Variants of a nanobody against the immunity protein CdiI-2

The target is the immunity protein CdiI-2 from Burkholderia.

Target sequence: MAIDLFCYLSIDRGAAESDLNKIRSNHSELFEGKFLISPVRDADFSLKEIAAEHGLVAESFFLVSLNDKNSADLIPIVSKILVDGFNGGAILILQDNEYRR

Starting nanobody, numbered sequentially along the chain: EVQLVESGGGVVQPGGSLRLSCAASGFTTSDLVMYWYRQAAGIERELIARIGLLGVTTYVDSVKGRFTISRDNSENTMYLQMNSLRAEDTGLYYCAKAKEPLVVDEGNLIWGQGTLVTVSS

A model of the two together, with the target as the first chain:
């Protein structure tokens, strides 16, 4: 079972990557093995459509993936760190739980 | 059932201070990103301060160093301490909250009714 945080941002890719680099370095204990962060992407049409269903006009997107099964209980704190770590604009975080609810 | 009630506005001279309060009911202030906005006559509301889920604060440049956003979880109340007030700080001040903990969209907030701050000499 894979657990991913789908992170949609209203800021552009460059600004998002800058803030994300600060987050990563401020929380290296989390992001050097327990959670993996994808490169930030420009939001394509499909990503913009998903975010729009939640009222957000997305310009950029990235994933945070659980890498260490024993760290799943840290997902709520990682989510809060991400929410607090971006300056300006909006963020939407959706958890993709592929096992039944 | 969710309510935000601002208070503490008033008339103050330039250089003065005011402390605004935002009393919350129907939700816990630390569970949501919360905001202070202001609106001068004839201008759109502007974001001035934000406090995050872990207490991280952000400010617009025009108030940085003069205004402080904070939260008292025991009183379920958010505050805006405003120091070194200027005439351009005059306006209606609103507190606001995100609708959901992990959905932060500044274009889709829940608002209080506002409290008036007048800075005049």
């Amino acid at each position: 079972m894979a657990i991913d945080l789908f992170c949609y941002l209203s800021i552009d890719r460059g600004a998002a990557e800058s803030d994300l680099n600060k987050i990563r370095s401020n929380h290296s204990e989390l992001f050097e093995g327990k959670f993996l962060i994808s490169p930030v992407r420009d939001a394509d049409f499909s990503l913009k459509e998903i975010a729009a269903e939640h009222g957000l006009v997305a310009e950029s997107f990235f994933l945070v993936s659980l890498n260490d099964k024993n760290s799943a209980d840290l997902i709520p704190i990682v989510s809060k760190i991400l929410v607090d770590g971006f300056n300006g604009g909006a963020i939407l975080i959706l958890q993709d739980n592929e096992y039944r609810r | 059932e969710v309510q935000l009630v601002e208070s503490g506005g008033g008339v103050v001279q330039p250089g003065g201070s005011l402390r605004l309060s935002c009393a919350a009911s129907g939700f816990t202030t630390s569970d949501l990103v919360m905001y202070w906005y202001r609106q001068a006559a004839g201008i759109e509301r502007e974001l001035i301060a934000r406090i995050g889920l872990l207490g991280v604060t952000t400010y617009v440049d025009s108030v940085k160093g003069r205004f402080t956003i904070s939260r008292d979880n025991s009183e379920n109340t958010m505050y805006l301490q405003m120091n070194s007030l200027r005439a351009e700080d005059t306006g209606l001040y609103y507190c606001a909250k995100a609708k959901e903990p992990l959905v932060v969209d500044e274009g889709n907030l829940i608002w209080g009714q506002g409290t008036l701050v007048t800075v005049s000499s």

All structures and effects here are computed, so each outcome reflects a predicted interface rather than an experiment.

The first design changes valine 33 to isoleucine in the binder's CDR1, and predicted affinity is lower. Val33 only grazes the target's Val83, and with isoleucine the nanobody cannot be placed on the target with confidence. So light a contact does not explain the loss, although there may be little room for an extra carbon. The starting nanobody remains the parent sequence, on which new edits are made.

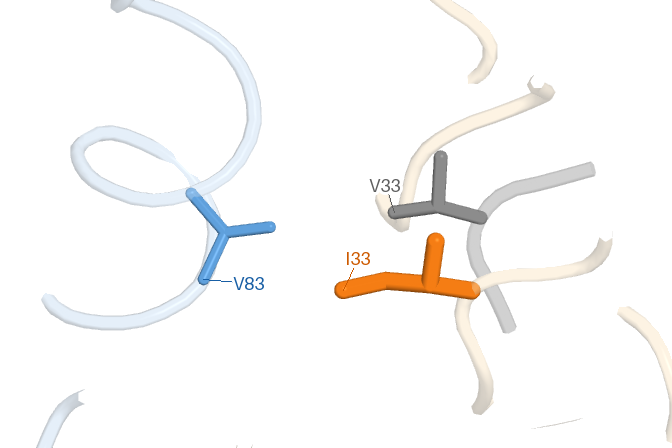
Valine 33 to isoleucine beside target Val83, with the old side chain in gray, the new one in orange and the target in blue. Dashes in these pictures mark polar contacts in a single prediction; only those that persist from model to model count as bonds in the text.

The next design pairs valine 33 to isoleucine with arginine 50 to tyrosine in CDR2. It is expected to be a weaker binder than the parent sequence. Arg50 hydrogen-bonds to the target backbone at Val83 and Phe86, whereas the variant has no reliable binding mode. Arginine is well suited to donating hydrogen bonds to backbone carbonyls, but the cost of replacing it cannot be separated from that of Ile33.

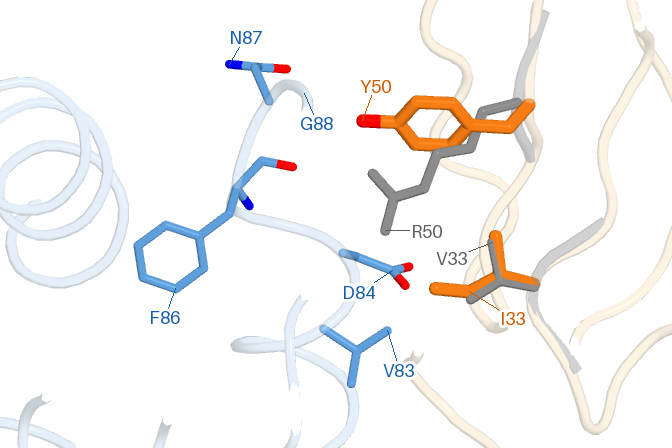
Arginine 50 to tyrosine and valine 33 to isoleucine, laid onto the parent's pose, with target Val83, Asp84 and Phe86.

Changing valine 103 to isoleucine in CDR3 gives a much higher predicted affinity. Both side chains rest against Leu92, in a strand of the target. Isoleucine keeps the beta branching that suits an extended backbone, and its extra carbon may cover this hydrophobic surface more fully. This design becomes the parent sequence, and Ile103 is carried forward.

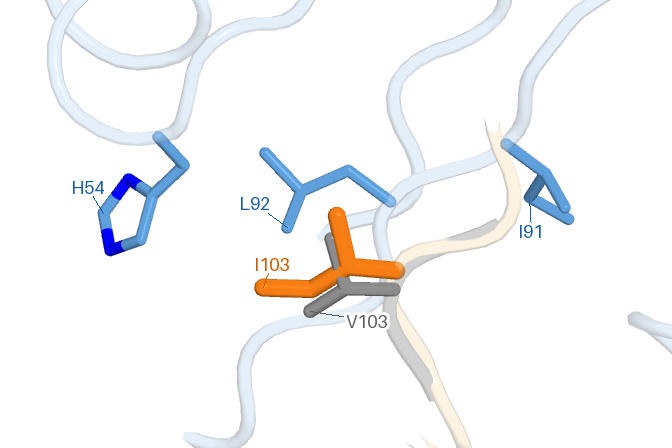
Valine 103 to isoleucine, with target His54, Ile91 and Leu92.

With leucine 53 changed to isoleucine in CDR2, the nanobody is expected to be a far weaker binder. Either residue lies against the target's helical Lys80 and Val83 and makes a backbone hydrogen bond to Asp84. The binder's Leu54 even gains contact with target Ile77. These contacts do not account for the loss, though branching closer to the backbone may suit this loop poorly.

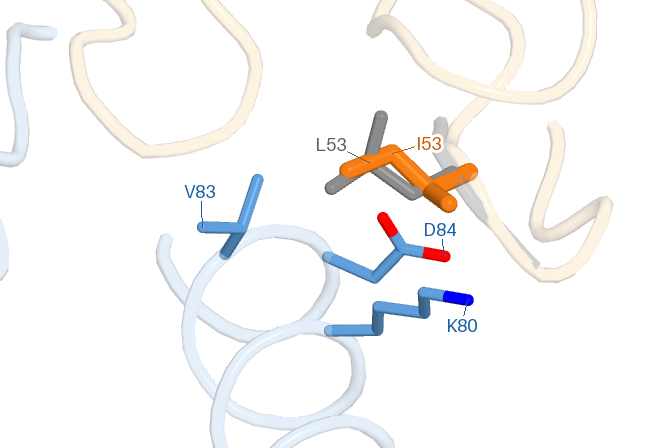
Leucine 53 to isoleucine, with target Lys80, Val83 and Asp84.

Leucine 54 to tyrosine in CDR2, together with valine 104 to methionine in CDR3, lowers predicted affinity sharply. In the parent sequence, Leu54 sits against target Lys80 and Ile81 and bonds through its backbone to Asp84. Val104 nestles against target Val83 and Ile91 and shares a backbone hydrogen bond with the latter. The variant's placement is uncertain, and either larger side chain could be disturbing a close fit.

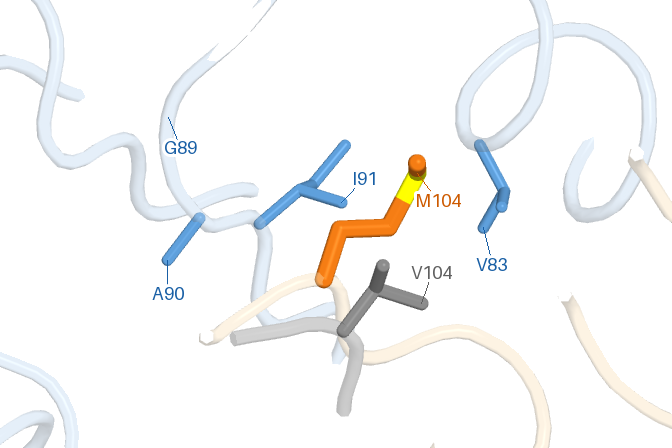
Valine 104 to methionine, laid onto the parent's pose, with target Val83, Gly89, Ala90 and Ile91.

A design combining arginine 50 to tyrosine with leucine 54 to phenylalanine is expected to be a much weaker binder. No dependable complex is predicted. Both edits put rings into CDR2, one replacing the hydrogen bond donor to the target's Val83 backbone and the other the aliphatic contact with Lys80 and Ile81. Their separate effects are unknown.

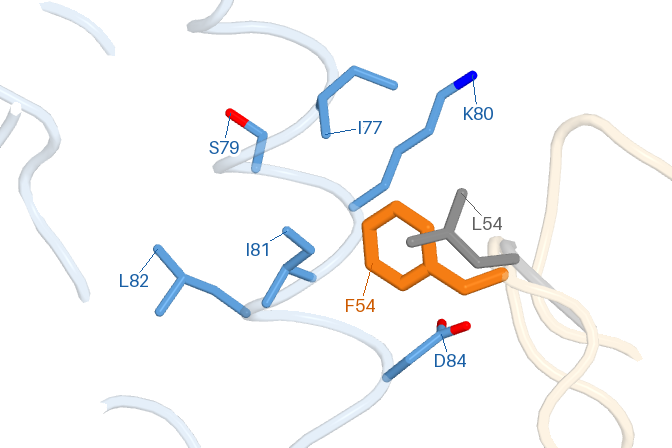
Leucine 54 to phenylalanine, laid onto the parent's pose, with target Ile77, Lys80, Ile81 and Asp84.

When valine 104 goes to phenylalanine and glutamate 106 to threonine, both in CDR3, predicted affinity is far lower. Glu106 merely brushes the target's Gly89, while Val104 is closely engaged with Val83 and Ile91. Crowding by the ring is therefore a plausible cause, but the modelled complex is too uncertain to show new contacts.

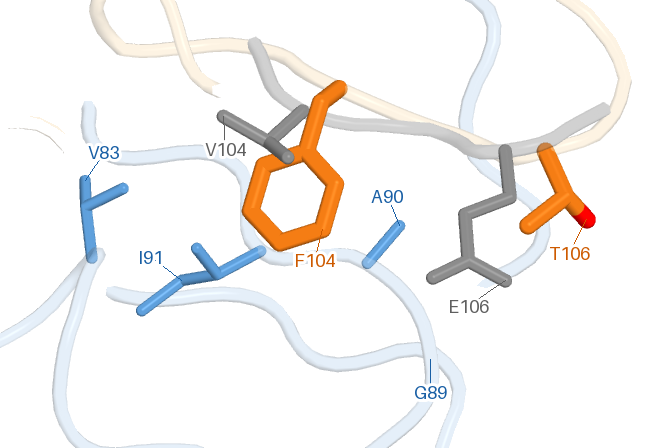
Valine 104 to phenylalanine and glutamate 106 to threonine, with target Val83, Gly89, Ala90 and Ile91.

Editing leucine 53 to proline leaves predicted affinity far below that of the parent sequence. The nanobody no longer has a well-defined position on the target. Proline lacks an amide hydrogen, constrains the backbone and has less reach than leucine, so it may compromise both the hydrogen bond to target Asp84 and the packing against Lys80 and Val83.

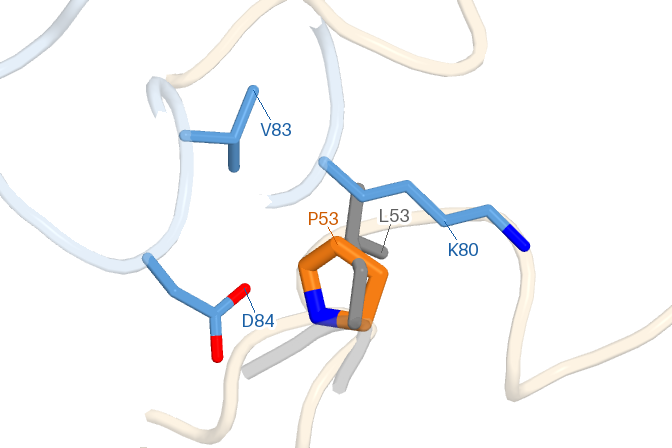
Leucine 53 to proline, with target Lys80, Val83 and Asp84.

Valine 104 to leucine with glutamate 106 to histidine is expected to make a much weaker binder. The new contacts cannot be assigned reliably. Leucine is hydrophobic like valine but is longer and branches farther out. If that edit is responsible, the surface formed by target Val83 and Ile91 selects for shape as well as nonpolar character, though histidine near target Gly89 could also contribute.

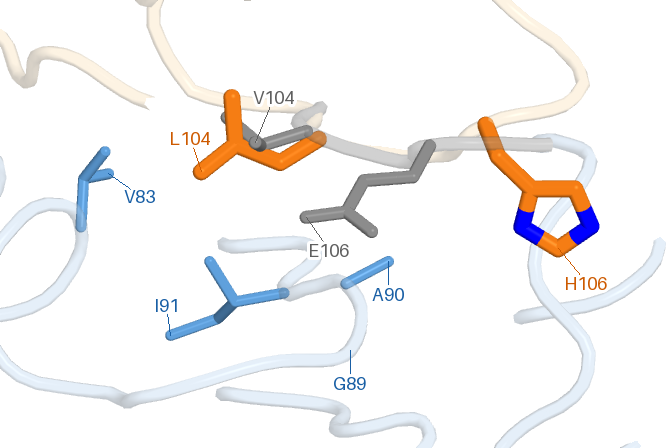
Valine 104 to leucine and glutamate 106 to histidine, with target Val83, Gly89, Ala90 and Ile91.

The next design changes only valine 104 to tyrosine, and predicted affinity is much lower. Valine's packing against target Val83 and Ile91 gives way to an unresolved binding mode. Here an edit at position 104 is sufficient for the loss. A likely reading is that the ring cannot fit while the binder's backbone stays close enough to bond with Ile91.

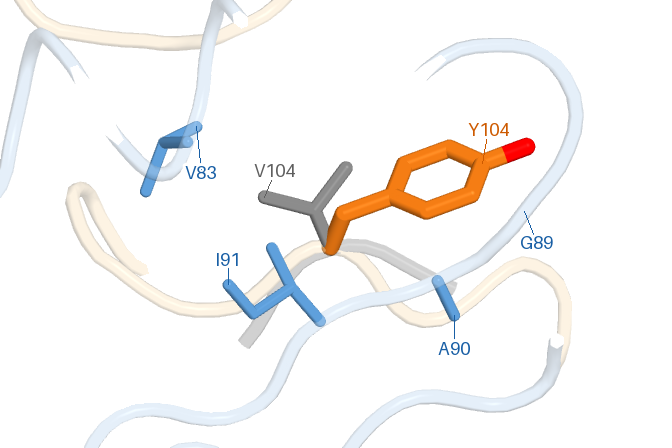
Valine 104 to tyrosine, with target Val83, Gly89, Ala90 and Ile91.

After an edit of leucine 102 to tyrosine in CDR3, the nanobody is expected to be a far weaker binder. Leu102 contacts the target's Ser79 and Ile93 and pairs with the Ile93 backbone. Tyrosine keeps that hydrogen bond and the Ser79 contact but no longer packs against Ile93. A flat ring apparently matches this aliphatic neighbour less well than leucine does.

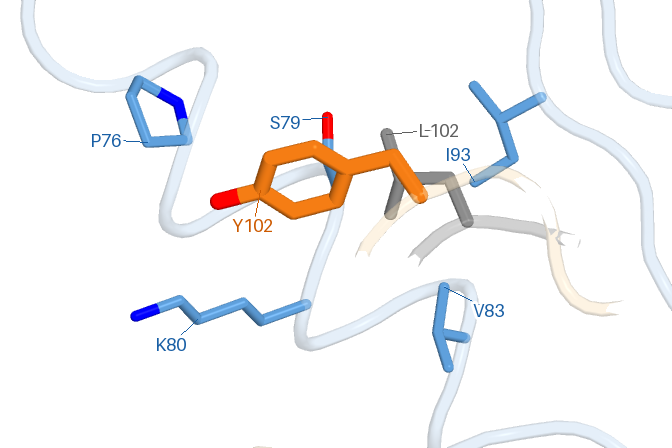
Leucine 102 to tyrosine, with target Pro76, Ser79, Lys80, Val83 and Ile93.

Combining leucine 102 to tyrosine with valine 104 to tryptophan gives a much lower predicted affinity than the parent sequence. The original residues hold CDR3 against the target strand at Ile93 and Ile91, and the variant finds no convincing arrangement. Tyr102 is already unfavorable alone, so the share due to tryptophan is unclear.

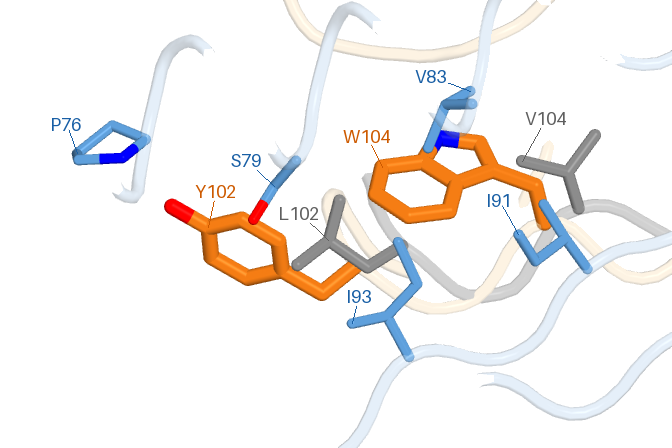
Leucine 102 to tyrosine and valine 104 to tryptophan, with target Ser79, Val83, Ile91 and Ile93.

A design combining aspartate 105 to valine with glutamate 106 to threonine, both in CDR3, is expected to be a much stronger binder. Asp105 lies against target Ala90, whereas Val105 meets the target's loop residues Gly55 and Leu56. Thr106 makes no lasting contact in place of glutamate's faint one with target Gly89. In CDR2, Arg50 gains contact with target Gly88, Leu54 reaches target Ile77, and the binder's own Gly55 adds a backbone hydrogen bond to target Asp84.

New hydrophobic packing by valine is a reasonable explanation, but the edits also remove two negative charges, and neither can take sole credit. Both join Ile103 in the new parent sequence.

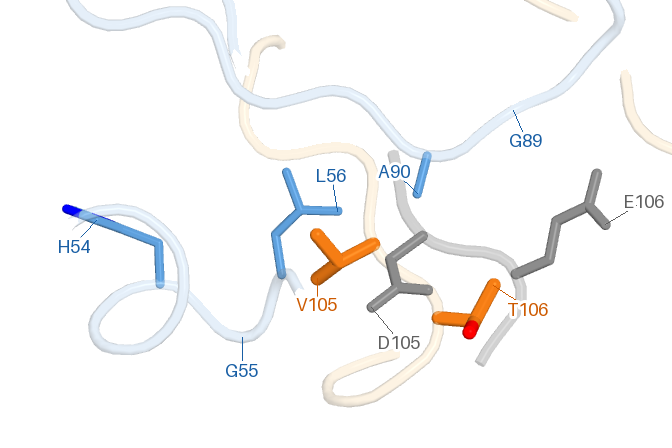
Aspartate 105 to valine and glutamate 106 to threonine, with target Gly55, Leu56, Gly89 and Ala90.

Changing leucine 102 to tyrosine and valine 105 back to aspartate makes predicted affinity far lower. Tyr102 touches target Ser79, Lys80, Val83 and Arg101, but loses both the packing and the backbone hydrogen bond with Ile93. Asp105 only skims target Gly55, Leu56 and Ala90. The binder's Gly55 and Val56 also lose their backbone bonds to target Asp84, and Arg50 parts from target Gly88. The ring's new neighbours seem not to compensate, though either edit may contribute to the loss.

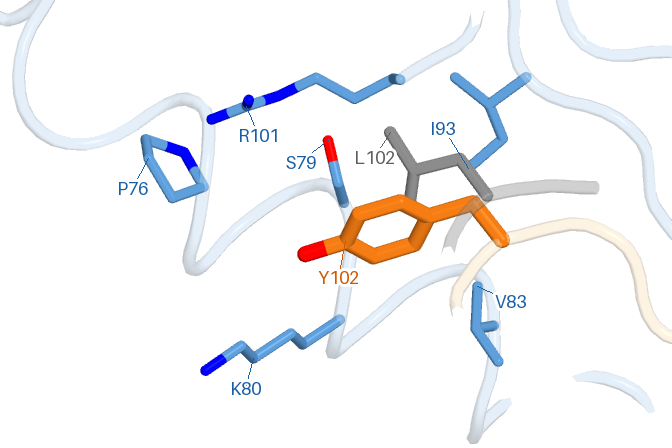
Leucine 102 to tyrosine, with target Ser79, Lys80, Val83, Ile93 and Arg101.

Valine 33 to isoleucine, made in the current parent sequence, is expected to give a much weaker binder. Val33 still sits at the edge of contact with target Val83, and isoleucine again leaves the complex in doubt. A loss in both backgrounds suggests a size limit here, which the contact itself does not explain.

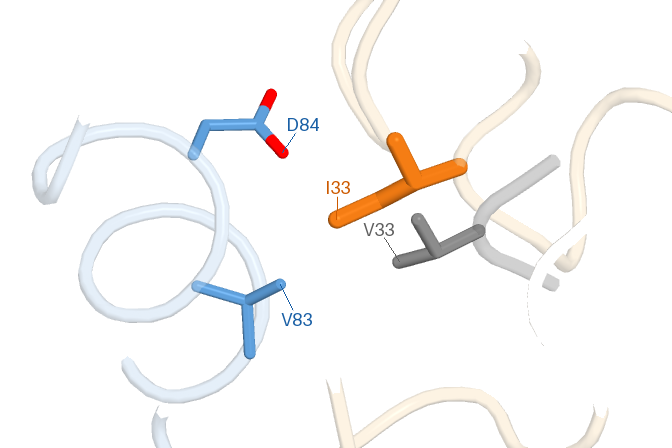
Valine 33 to isoleucine, with target Val83 and Asp84.

With glycine 52 changed to arginine and leucine 53 to asparagine in CDR2, predicted affinity is far lower. Gly52 makes only glancing contact with target Asp84, and no trustworthy structure supports a salt bridge from the new arginine. Its bulk may distort the loop, while polar asparagine may be a poor substitute for leucine against target Lys80 and Val83. Neither edit is kept.

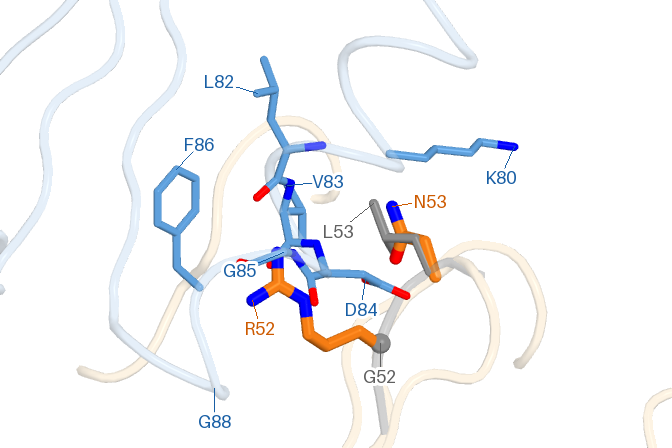
Glycine 52 to arginine and leucine 53 to asparagine, laid onto the parent's pose, with target Lys80, Val83 and Asp84.

The best design of the series carries valine 103 to isoleucine, aspartate 105 to valine and glutamate 106 to threonine. Its predicted affinity is much higher than that of the starting nanobody, and its interface is modelled with confidence.

Final sequence: EVQLVESGGGVVQPGGSLRLSCAASGFTTSDLVMYWYRQAAGIERELIARIGLLGVTTYVDSVKGRFTISRDNSENTMYLQMNSLRAEDTGLYYCAKAKEPLIVVTGNLIWGQGTLVTVSS

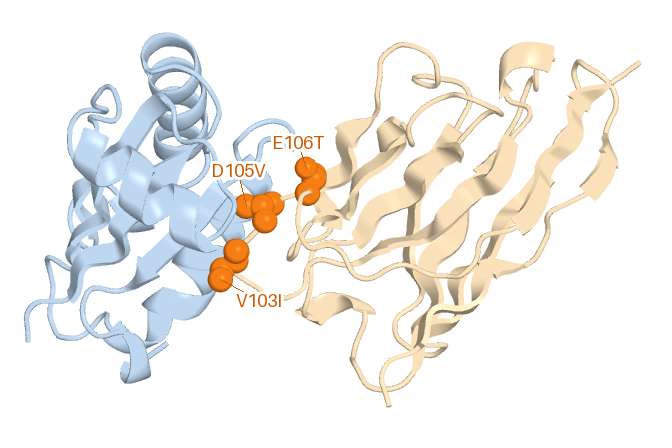
The whole final complex, with the target in pale blue, the binder in pale orange and the side chains that differ from the start as orange spheres.

The predictions favor a binder that lays an aliphatic stretch of CDR3 along the target strand from Ile91 to Ile93. Leu102 and Val104 supply backbone hydrogen bonds and close packing, while Ile103 covers target Leu92 and His54. Beyond them, a nonpolar Val105 against target Gly55 and Leu56, together with a neutral Thr106, is preferred to the acidic pair.

In CDR2, the favored design keeps leucines at 53 and 54 against the target helix, with the backbone of residues 53 to 56 bonding to target Asp84. Arg50 bonds to the target's Val83 backbone, and Thr58 rests on target Asn87 and Gly88.

The predictions argue against isoleucine at binder position 33, isoleucine or proline at 53, and tyrosine at 102 or 104. Other enlargements at 104, rings at 50 or 54, and arginine at 52 with asparagine at 53 also look unfavorable, although they appear only in paired edits. Hydrophobic character alone is not enough, since the same step from valine to isoleucine raises predicted affinity at 103 and lowers it at 33.